# Side-chain replacements in a minibinder against a Toprim domain-containing protein

The starting design is a helical, 94-residue minibinder that rests mainly its third and fourth helices against the target, a Toprim domain-containing protein. All structures and changes in binding are computed, not measured.

Target sequence: MTRDSFHGIGRGSSNAEERWHQAAQALAGARLRNRKANAVVLVEGRRDREALEGLGFSGPIEVLNRGWPVDDVLVFLVETYGRRSQVDRGPSVIVLMDWDRTGGRLQANIRRNLESLDVGFDEQLRSVLMRCLKPETRVVEGLSGLVDVLGPLVDMYDD

Starting design: MSERALRLLEELVRRRVPDPERRERIIRRLRAVSGSPGFDSVARAAYQMIERSGGGGVLEVIAKLRRVAAKYEKKDPARAEALRILARELEALR

Modelled complex:
Amino acid sequence: MTRDSFHGIGRGSSNAEERWHQAAQALAGARLRNRKANAVVLVEGRRDREALEGLGFSGPIEVLNRGWPVDDVLVFLVETYGRRSQVDRGPSVIVLMDWDRTGGRLQANIRRNLESLDVGFDEQLRSVLMRCLKPETRVVEGLSGLVDVLGPLVDMYDD
Amino acid sequence: MSERALRLLEELVRRRVPDPERRERIIRRLRAVSGSPGFDSVARAAYQMIERSGGGGVLEVIAKLRRVAAKYEKKDPARAEALRILARELEALR
């Protein structure tokens, strides 16, 4: 079937469905840490935050676009959330920029700065979403359009 | 490939439920709700969780399905009902 590699939601191939389940598992894991371990999710803008809230991320979500230099946002994150989670000792920051070209450059810039600040951060959520959901969306806010299928699936993988 | 979760569930029911009339009723009820939005993905997750547990995780899967259904009760009652029917029919696998 020539469409199996292009179709990811609901009725796609078993390979496409496996990617959706992997995305849902990664979202469920990050959501748990966000809710229970004070792991902050850093996104670009308010619509990205709204998309994650729609998927049940009820812990801290901070936006990059607030009229500050990027470095000042990152210092604020360290001062507010620490270099490591006080609850589970894992990464304190989940970095989730878009997975288009501009988002990739932002992600890399943030990575370098967090490394220099000795902050524990997680890029695995973004990596999984890019690999698994790229055909459906290249931006975090696009997850809002997928919530009808993705939301219940994330809830199934909740612990 | 495009293999529906319904087909996976039908195979599981045929394997685990010995009474042919009961099997047919279960399959008929699952088929009736299998077109609901989000059913295929959730049902596939349920199937995989049951298979990975060697069948021992059925009660946990049923509980998860009921919690998910409850979240959709107000905003999508048809989806909630489809998920409750799935949970109810999976009771036969206990």
């Amino acid at each position: 079937m020539t469409r199996d590699s292009f179709h990811g939601i609901g009725r796609g191939s078993s390979n496409a469905e496996e990617r959706w389940h992997q995305a849902a598992q990664a979202l469920a894991g990050a959501r748990l840490r966000n809710r229970k371990a004070n792991a902050v999710v850093l996104v670009e803008g308010r619509r990205d935050r709204e998309a994650l809230e729609g998927l049940g991320f009820s812990g801290p979500i901070e936006v990059l676009n607030r009229g500050w230099p990027v470095d000042d946002v990152l210092v604020f994150l360290v001062e507010t959330y620490g270099r490591r989670s006080q609850v589970d000792r894992g990464p304190s920051v989940i970095v989730l920029m878009d997975w288009d070209r501009t988002g990739g450059r932002l992600q890399a810039n943030i990575r370098r700065n967090l490394e220099s600040l000795d902050v524990g951060f997680d890029e695995q959520l973004r990596s999984v979403l890019m690999r698994c959901l790229k055909p459906e969306t290249r931006v975090v806010e696009g997850l809002s359009g997928l919530v009808d299928v993705l939301g219940p699936l994330v809830d199934m993988y909740d612990d | 490939m495009s293999e529906r979760a319904l087909r996976l569930l039908e195979e599981l029911v045929r394997r685990r439920v010995p009474d042919p009339e009961r099997r047919e009723r279960i399959i008929r009820r699952l088929r009736a709700v299998s077109g609901s939005p989000g059913f295929d993905s959730v049902a596939r997750a349920a199937y995989q969780m049951i298979e990975r547990s060697g069948g021992g995780g059925v009660l946990e899967v049923i509980a998860k399905l009921r919690r998910v259904a409850a979240k959709y009760e107000k905003k999508d009652p048809a989806r909630a009902e489809a998920l409750r029917i799935l949970a109810r029919e999976l009771e036969a696998l206990r």

The binder's V42, M49, K64, L65 and V68 surround target M156, while S41, A45 and Y72 meet target L153, Y157 and P152, respectively, on the same helix. Around this largely nonpolar patch, R44 and K71 form salt bridges with target E17 and D155. Each mutant is built on and compared with the best design so far, the working design.

## 1. M1P

The binder's M1, in the opening loop, grazes target S13. Think of M1P as neutral for predicted binding. The pose shifts and proline finds no lasting contact, suggesting that this position contributes little. M1 stays.

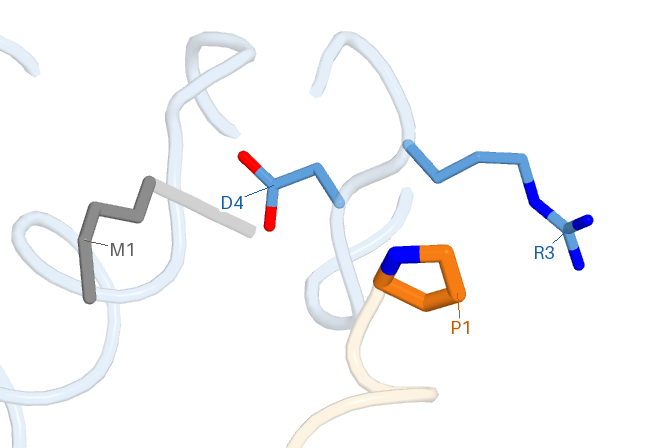
M1P near target R3 and D4, with the old binder laid onto the new pose (old side chain gray, new orange, target residues blue). Throughout, dashed lines are the polar contacts of just the one model drawn; a bond that most other predictions lack is treated as absent in the text.

## 2. R44F/V68I

On helix 3, R44 lies against target E17 and H21; on helix 4, V68 touches target P152, D155 and M156. In our computational screen, the pair is predicted to strengthen binding, and it enters the working design. F44 keeps both neighbors without the salt bridge, I68 covers target D155 and M156, and binder R4 now reaches target S14. Added nonpolar surface may help, though neither replacement can be credited alone.

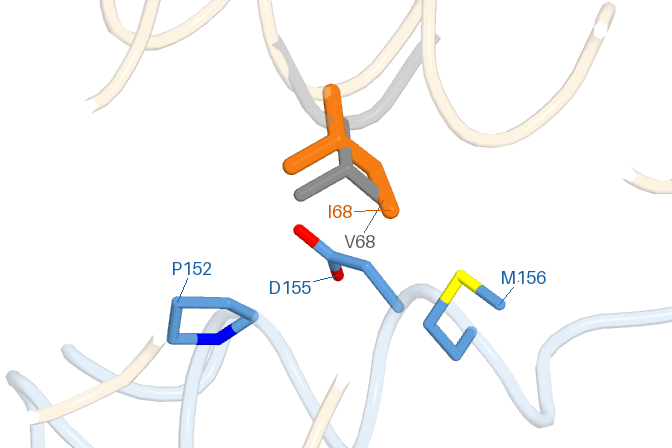
V68I beside target P152, D155 and M156.

## 3. K64T/R79F

K64 on helix 4 hydrogen-bonds to the target backbone at M156 and D158, as R79 on helix 5 does at D148. Our model suggests that this mutant severely hinders recognition, and it is dropped. No reliable pose emerges, but threonine is probably too short to make lysine's bonds.

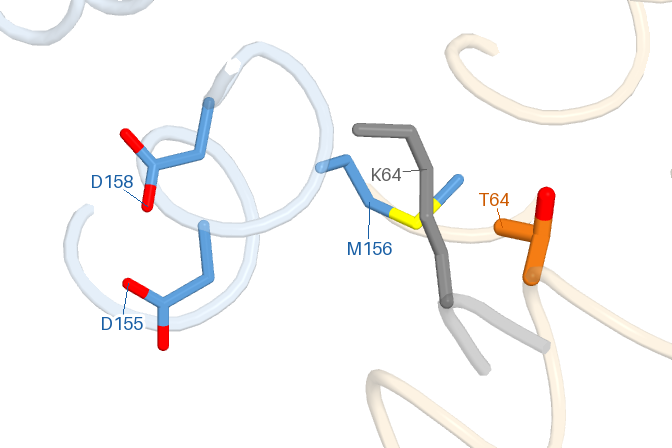
K64T laid onto the earlier pose, with target D155, M156 and D158.

## 4. I68K/R79S

I68 rests on target D155 and M156, and R79 bonds to the backbone of target D148. With I68K/R79S, predicted binding deteriorates sharply versus the working design, which stands. The binder cannot be placed with confidence. A charge beside the nonpolar patch may be costly, although the two effects cannot be separated.

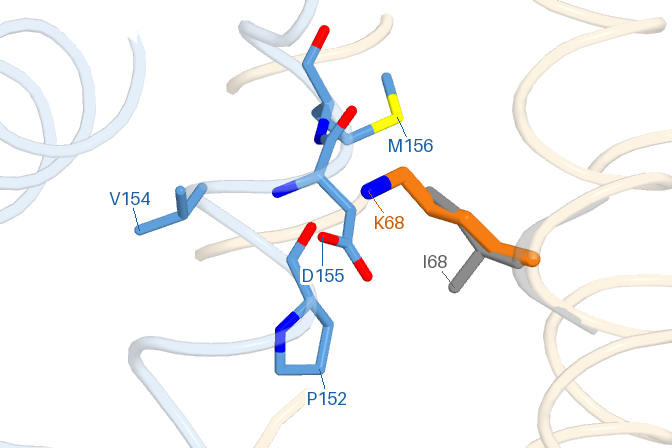
I68K laid onto the earlier pose, with target P152, V154, D155 and M156.

## 5. A46I/L65I

A46 on helix 3 brushes target M156, and L65 on helix 4 presses against it. For this mutant, the predicted strength of binding shrinks greatly, and neither replacement is kept. The pose is uncertain; two β-branched side chains may fit poorly around the methionine.

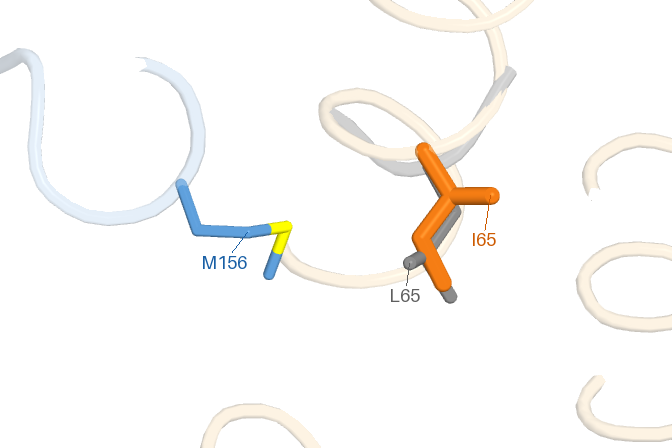
L65I beside target M156.

## 6. R66F

R66, on helix 4, has no lasting contact with the target. Think of R66F as making no real difference to modelled binding. Phenylalanine finds no partner either, as expected outside the interface, and R66 remains.

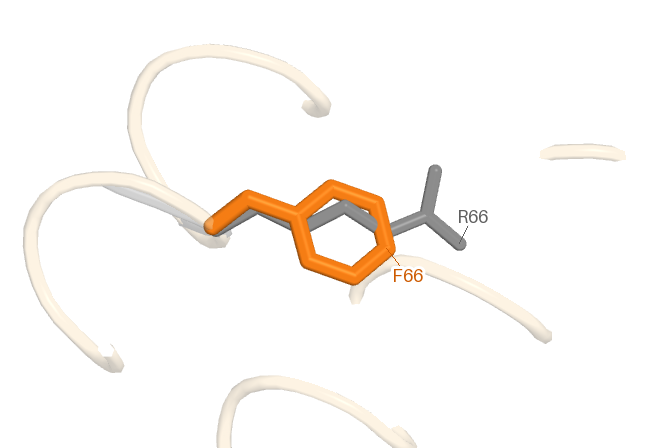
R66F, with no target residue near enough to draw.

## 7. V42S

V42 on helix 3 nestles against target P152 and M156. Our screen predicts that V42S weakens binding greatly, so valine stays. Serine hardly reaches either residue, suggesting that a smaller, polar side chain leaves a gap in the hydrophobic center.

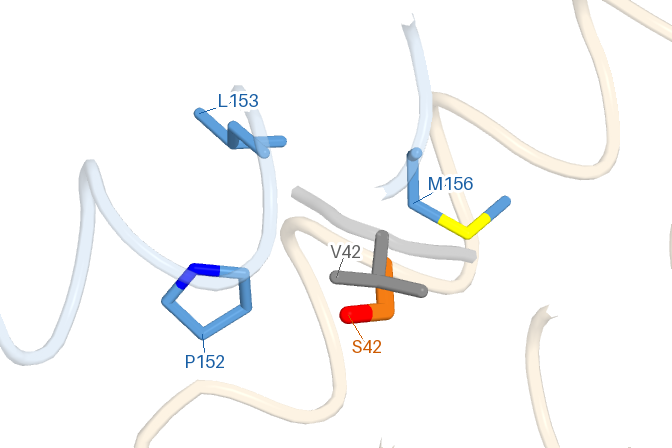
V42S with target P152, L153 and M156.

## 8. S2H/M49F

S2, in the opening loop, skims target E17, while M49 on helix 3 covers target M156 and Y157. Our model suggests that the pair hinders recognition, and it is set aside. Both new residues keep the old contacts, which leaves the loss unexplained.

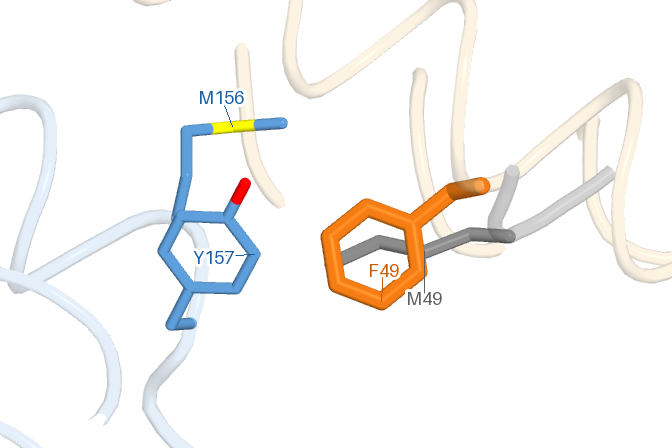
M49F beside target M156 and Y157.

## 9. K64L

K64 lies along target M156 and bonds to the backbone there and at target D158. With K64L, computed binding falls far below that of the working design, and lysine stays. No dependable pose is found. Leucine's side chain cannot donate hydrogen bonds, so lysine's polar tip probably matters.

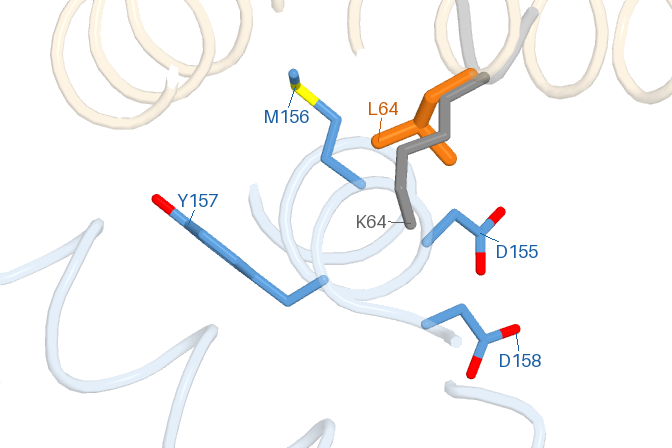
K64L with target D155, M156, Y157 and D158.

## 10. A5Y/K71H

A5 on helix 1 just reaches target E17; K71 on helix 4 pairs with target D155, close to the positive target R31. For this mutant, predicted binding strength shrinks, and both replacements are discarded. Y5 settles against target E17, but H71 loses steady contact. The missing salt bridge may outweigh the added packing.

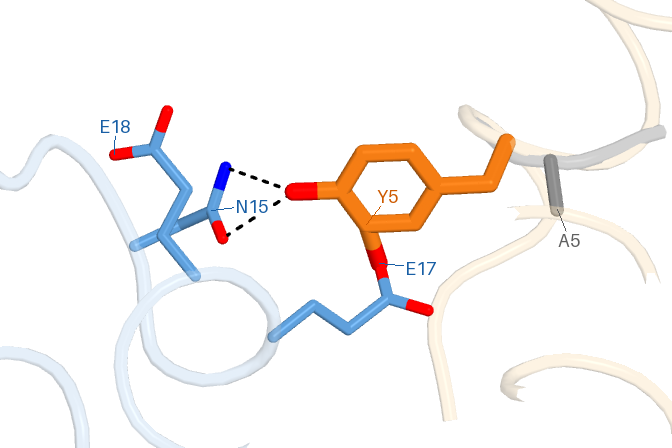
A5Y near target N15, E17 and E18.

## 11. M49L/K64R

M49 touches target M156 and Y157, and K64 holds the target backbone. Think of this pair as neutral in the prediction; the working design is unchanged. L49 and R64 preserve those contacts, R64 adds a salt bridge to target D159, and I68 reaches target P152. Arginine, another long hydrogen-bond donor, appears able to stand in for lysine.

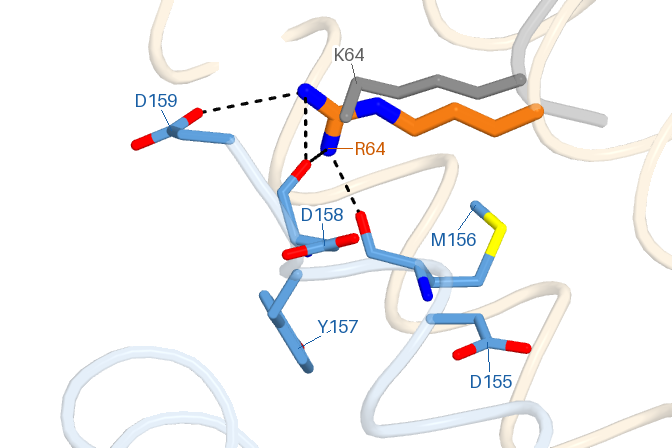
K64R with target D155, M156, Y157, D158 and D159.

## 12. F44I/A45E

On helix 3, F44 meets target E17 and H21, and A45 sits against target M156 and Y157. In our screen, the pair is predicted to weaken binding drastically and is not retained. The pose is unresolved, but burying a carboxylate in alanine's place is a plausible cause.

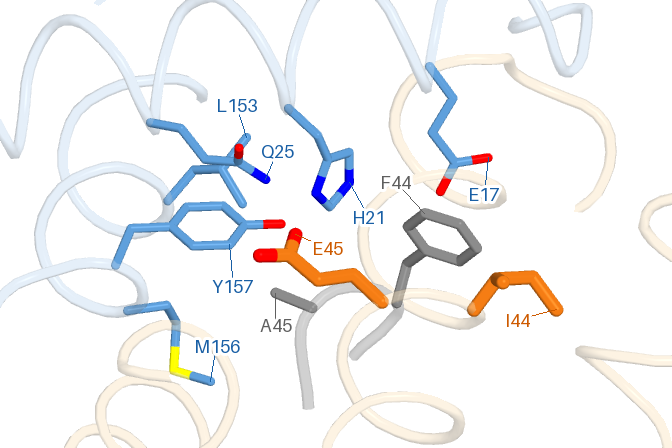
F44I/A45E laid onto the earlier pose, with target E17, H21, Q25, L153, M156 and Y157.

## 13. G57D/I68G

On helix 4, G57 makes no steady contact, whereas I68 leans on target D155 and M156. Our model suggests that this mutant hinders recognition, so it is dropped. Neither new residue engages the target, the pose shifts, and S41 leaves target L153. Glycine removes packing and may also loosen the helix.

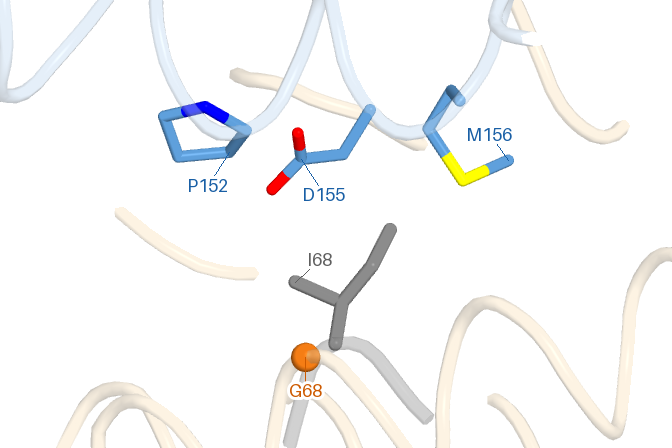
I68G with target P152, D155 and M156.

## 14. A45F/K71A

A45 abuts target M156 and Y157, and K71 bridges to target D155. With A45F/K71A, predicted binding deteriorates steeply, and the working design stands. No trustworthy pose results; crowding at position 45, loss of the salt bridge, or both could be responsible.

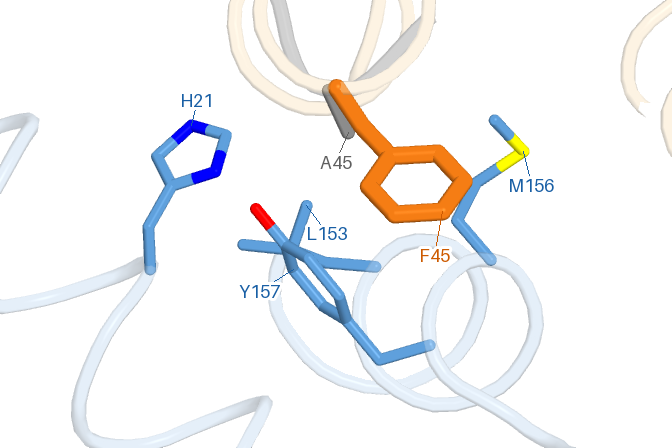
A45F laid onto the earlier pose, with target H21, L153, M156 and Y157.

## 15. M49Q

M49 makes nonpolar contact with target M156 and Y157. For the M49Q mutant, the predicted strength of binding grows, and it becomes the working design. Glutamine trades that packing for a hydrogen bond to the backbone of target M156, and I68 gains contact with target P152. The amide probably satisfies a backbone group that methionine, leucine and phenylalanine cannot.

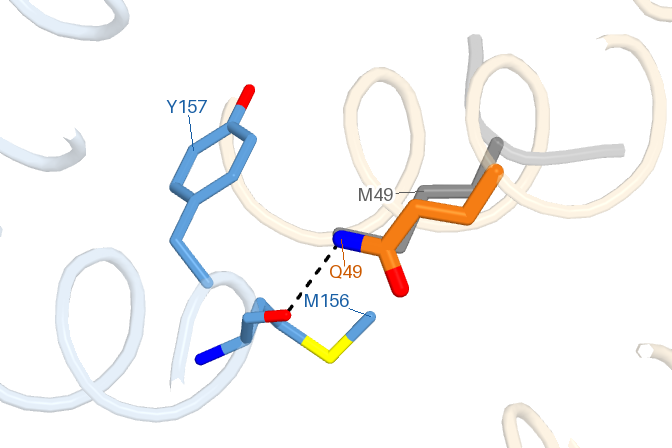
M49Q beside target M156 and Y157.

## 16. A45W

The methyl group of A45 lies against target M156 and Y157. Think of A45W as a major downgrade to predicted binding; alanine stays. The model gives no convincing pose. Together with the glutamate and phenylalanine mutants, this single replacement suggests room for only a small side chain.

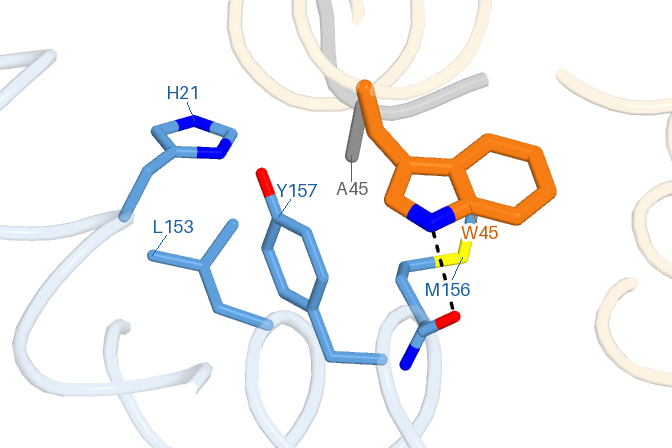
A45W with target H21, L153, M156 and Y157.

## 17. Q48Y

Q48 on helix 3 lightly touches target Y157. Our screen predicts that Q48Y weakens binding greatly, and it is rejected. Tyrosine makes fuller contact with target Y157, so the contacts alone do not explain the result.

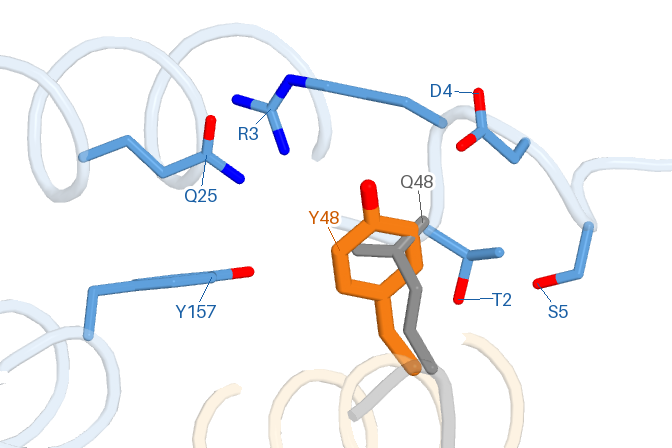
Q48Y with target T2, R3, D4, S5, Q25 and Y157.

## 18. F44E/R79F

F44 now rests on target H21, and R79 bonds to the backbone of target D148. Our model suggests that the pair enhances recognition, and both replacements are kept. E44 hydrogen-bonds to target H21 despite lying against the like-charged target E17, which gains a hydrogen bond from binder S41. F79 covers target P152. Either replacement could supply the gain, and the tolerance of F79 here points to K64T as the likelier problem in mutant 3.

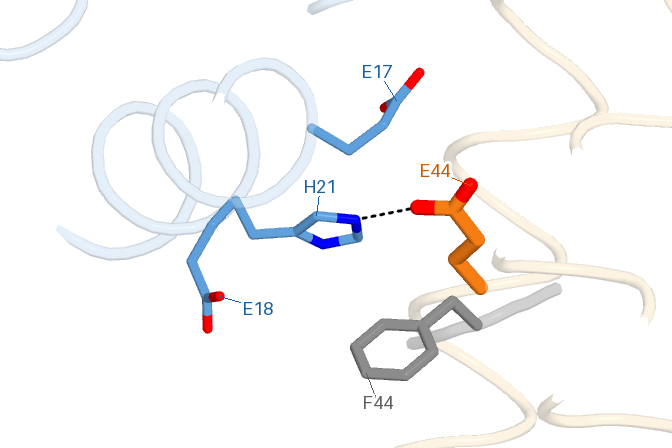
F44E with target E17, E18 and H21.

## What this target wants from a binder

Mutant 18 is the best design overall. It differs from the start by R44E/M49Q/V68I/R79F and is predicted to bind far better.

Final design: MSERALRLLEELVRRRVPDPERRERIIRRLRAVSGSPGFDSVAEAAYQQIERSGGGGVLEVIAKLRRIAAKYEKKDPAFAEALRILARELEALR

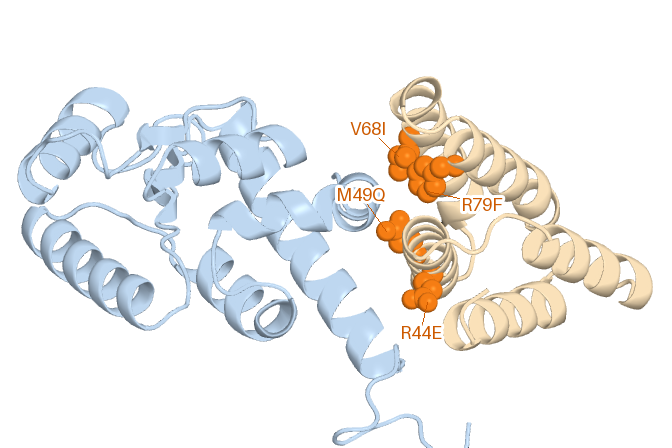
The final complex, with the target pale blue, the binder pale orange and side chains that differ from the start as orange spheres.

The predictions favor a snug nonpolar surface over target P152, M156 and Y157: valine at binder position 42, a small alanine at 45, and aliphatic side chains at 65 and 68, flanked by aromatic Y72 and F79. They also favor long hydrogen-bond donors that reach the target backbone where its helix ends, namely glutamine at 49 and lysine or arginine at 64.

At the rim of the final model, E44 hydrogen-bonds to target H21, while R4, K71 and K75 form salt bridges with target E18, D155 and D148, respectively, though none is tested alone. The predictions argue against bulk at 45, serine at 42, tyrosine at 48 and loss of the long donor at 64. Less directly, the paired replacements caution against charge at 45, lysine or glycine at 68, and giving up K71.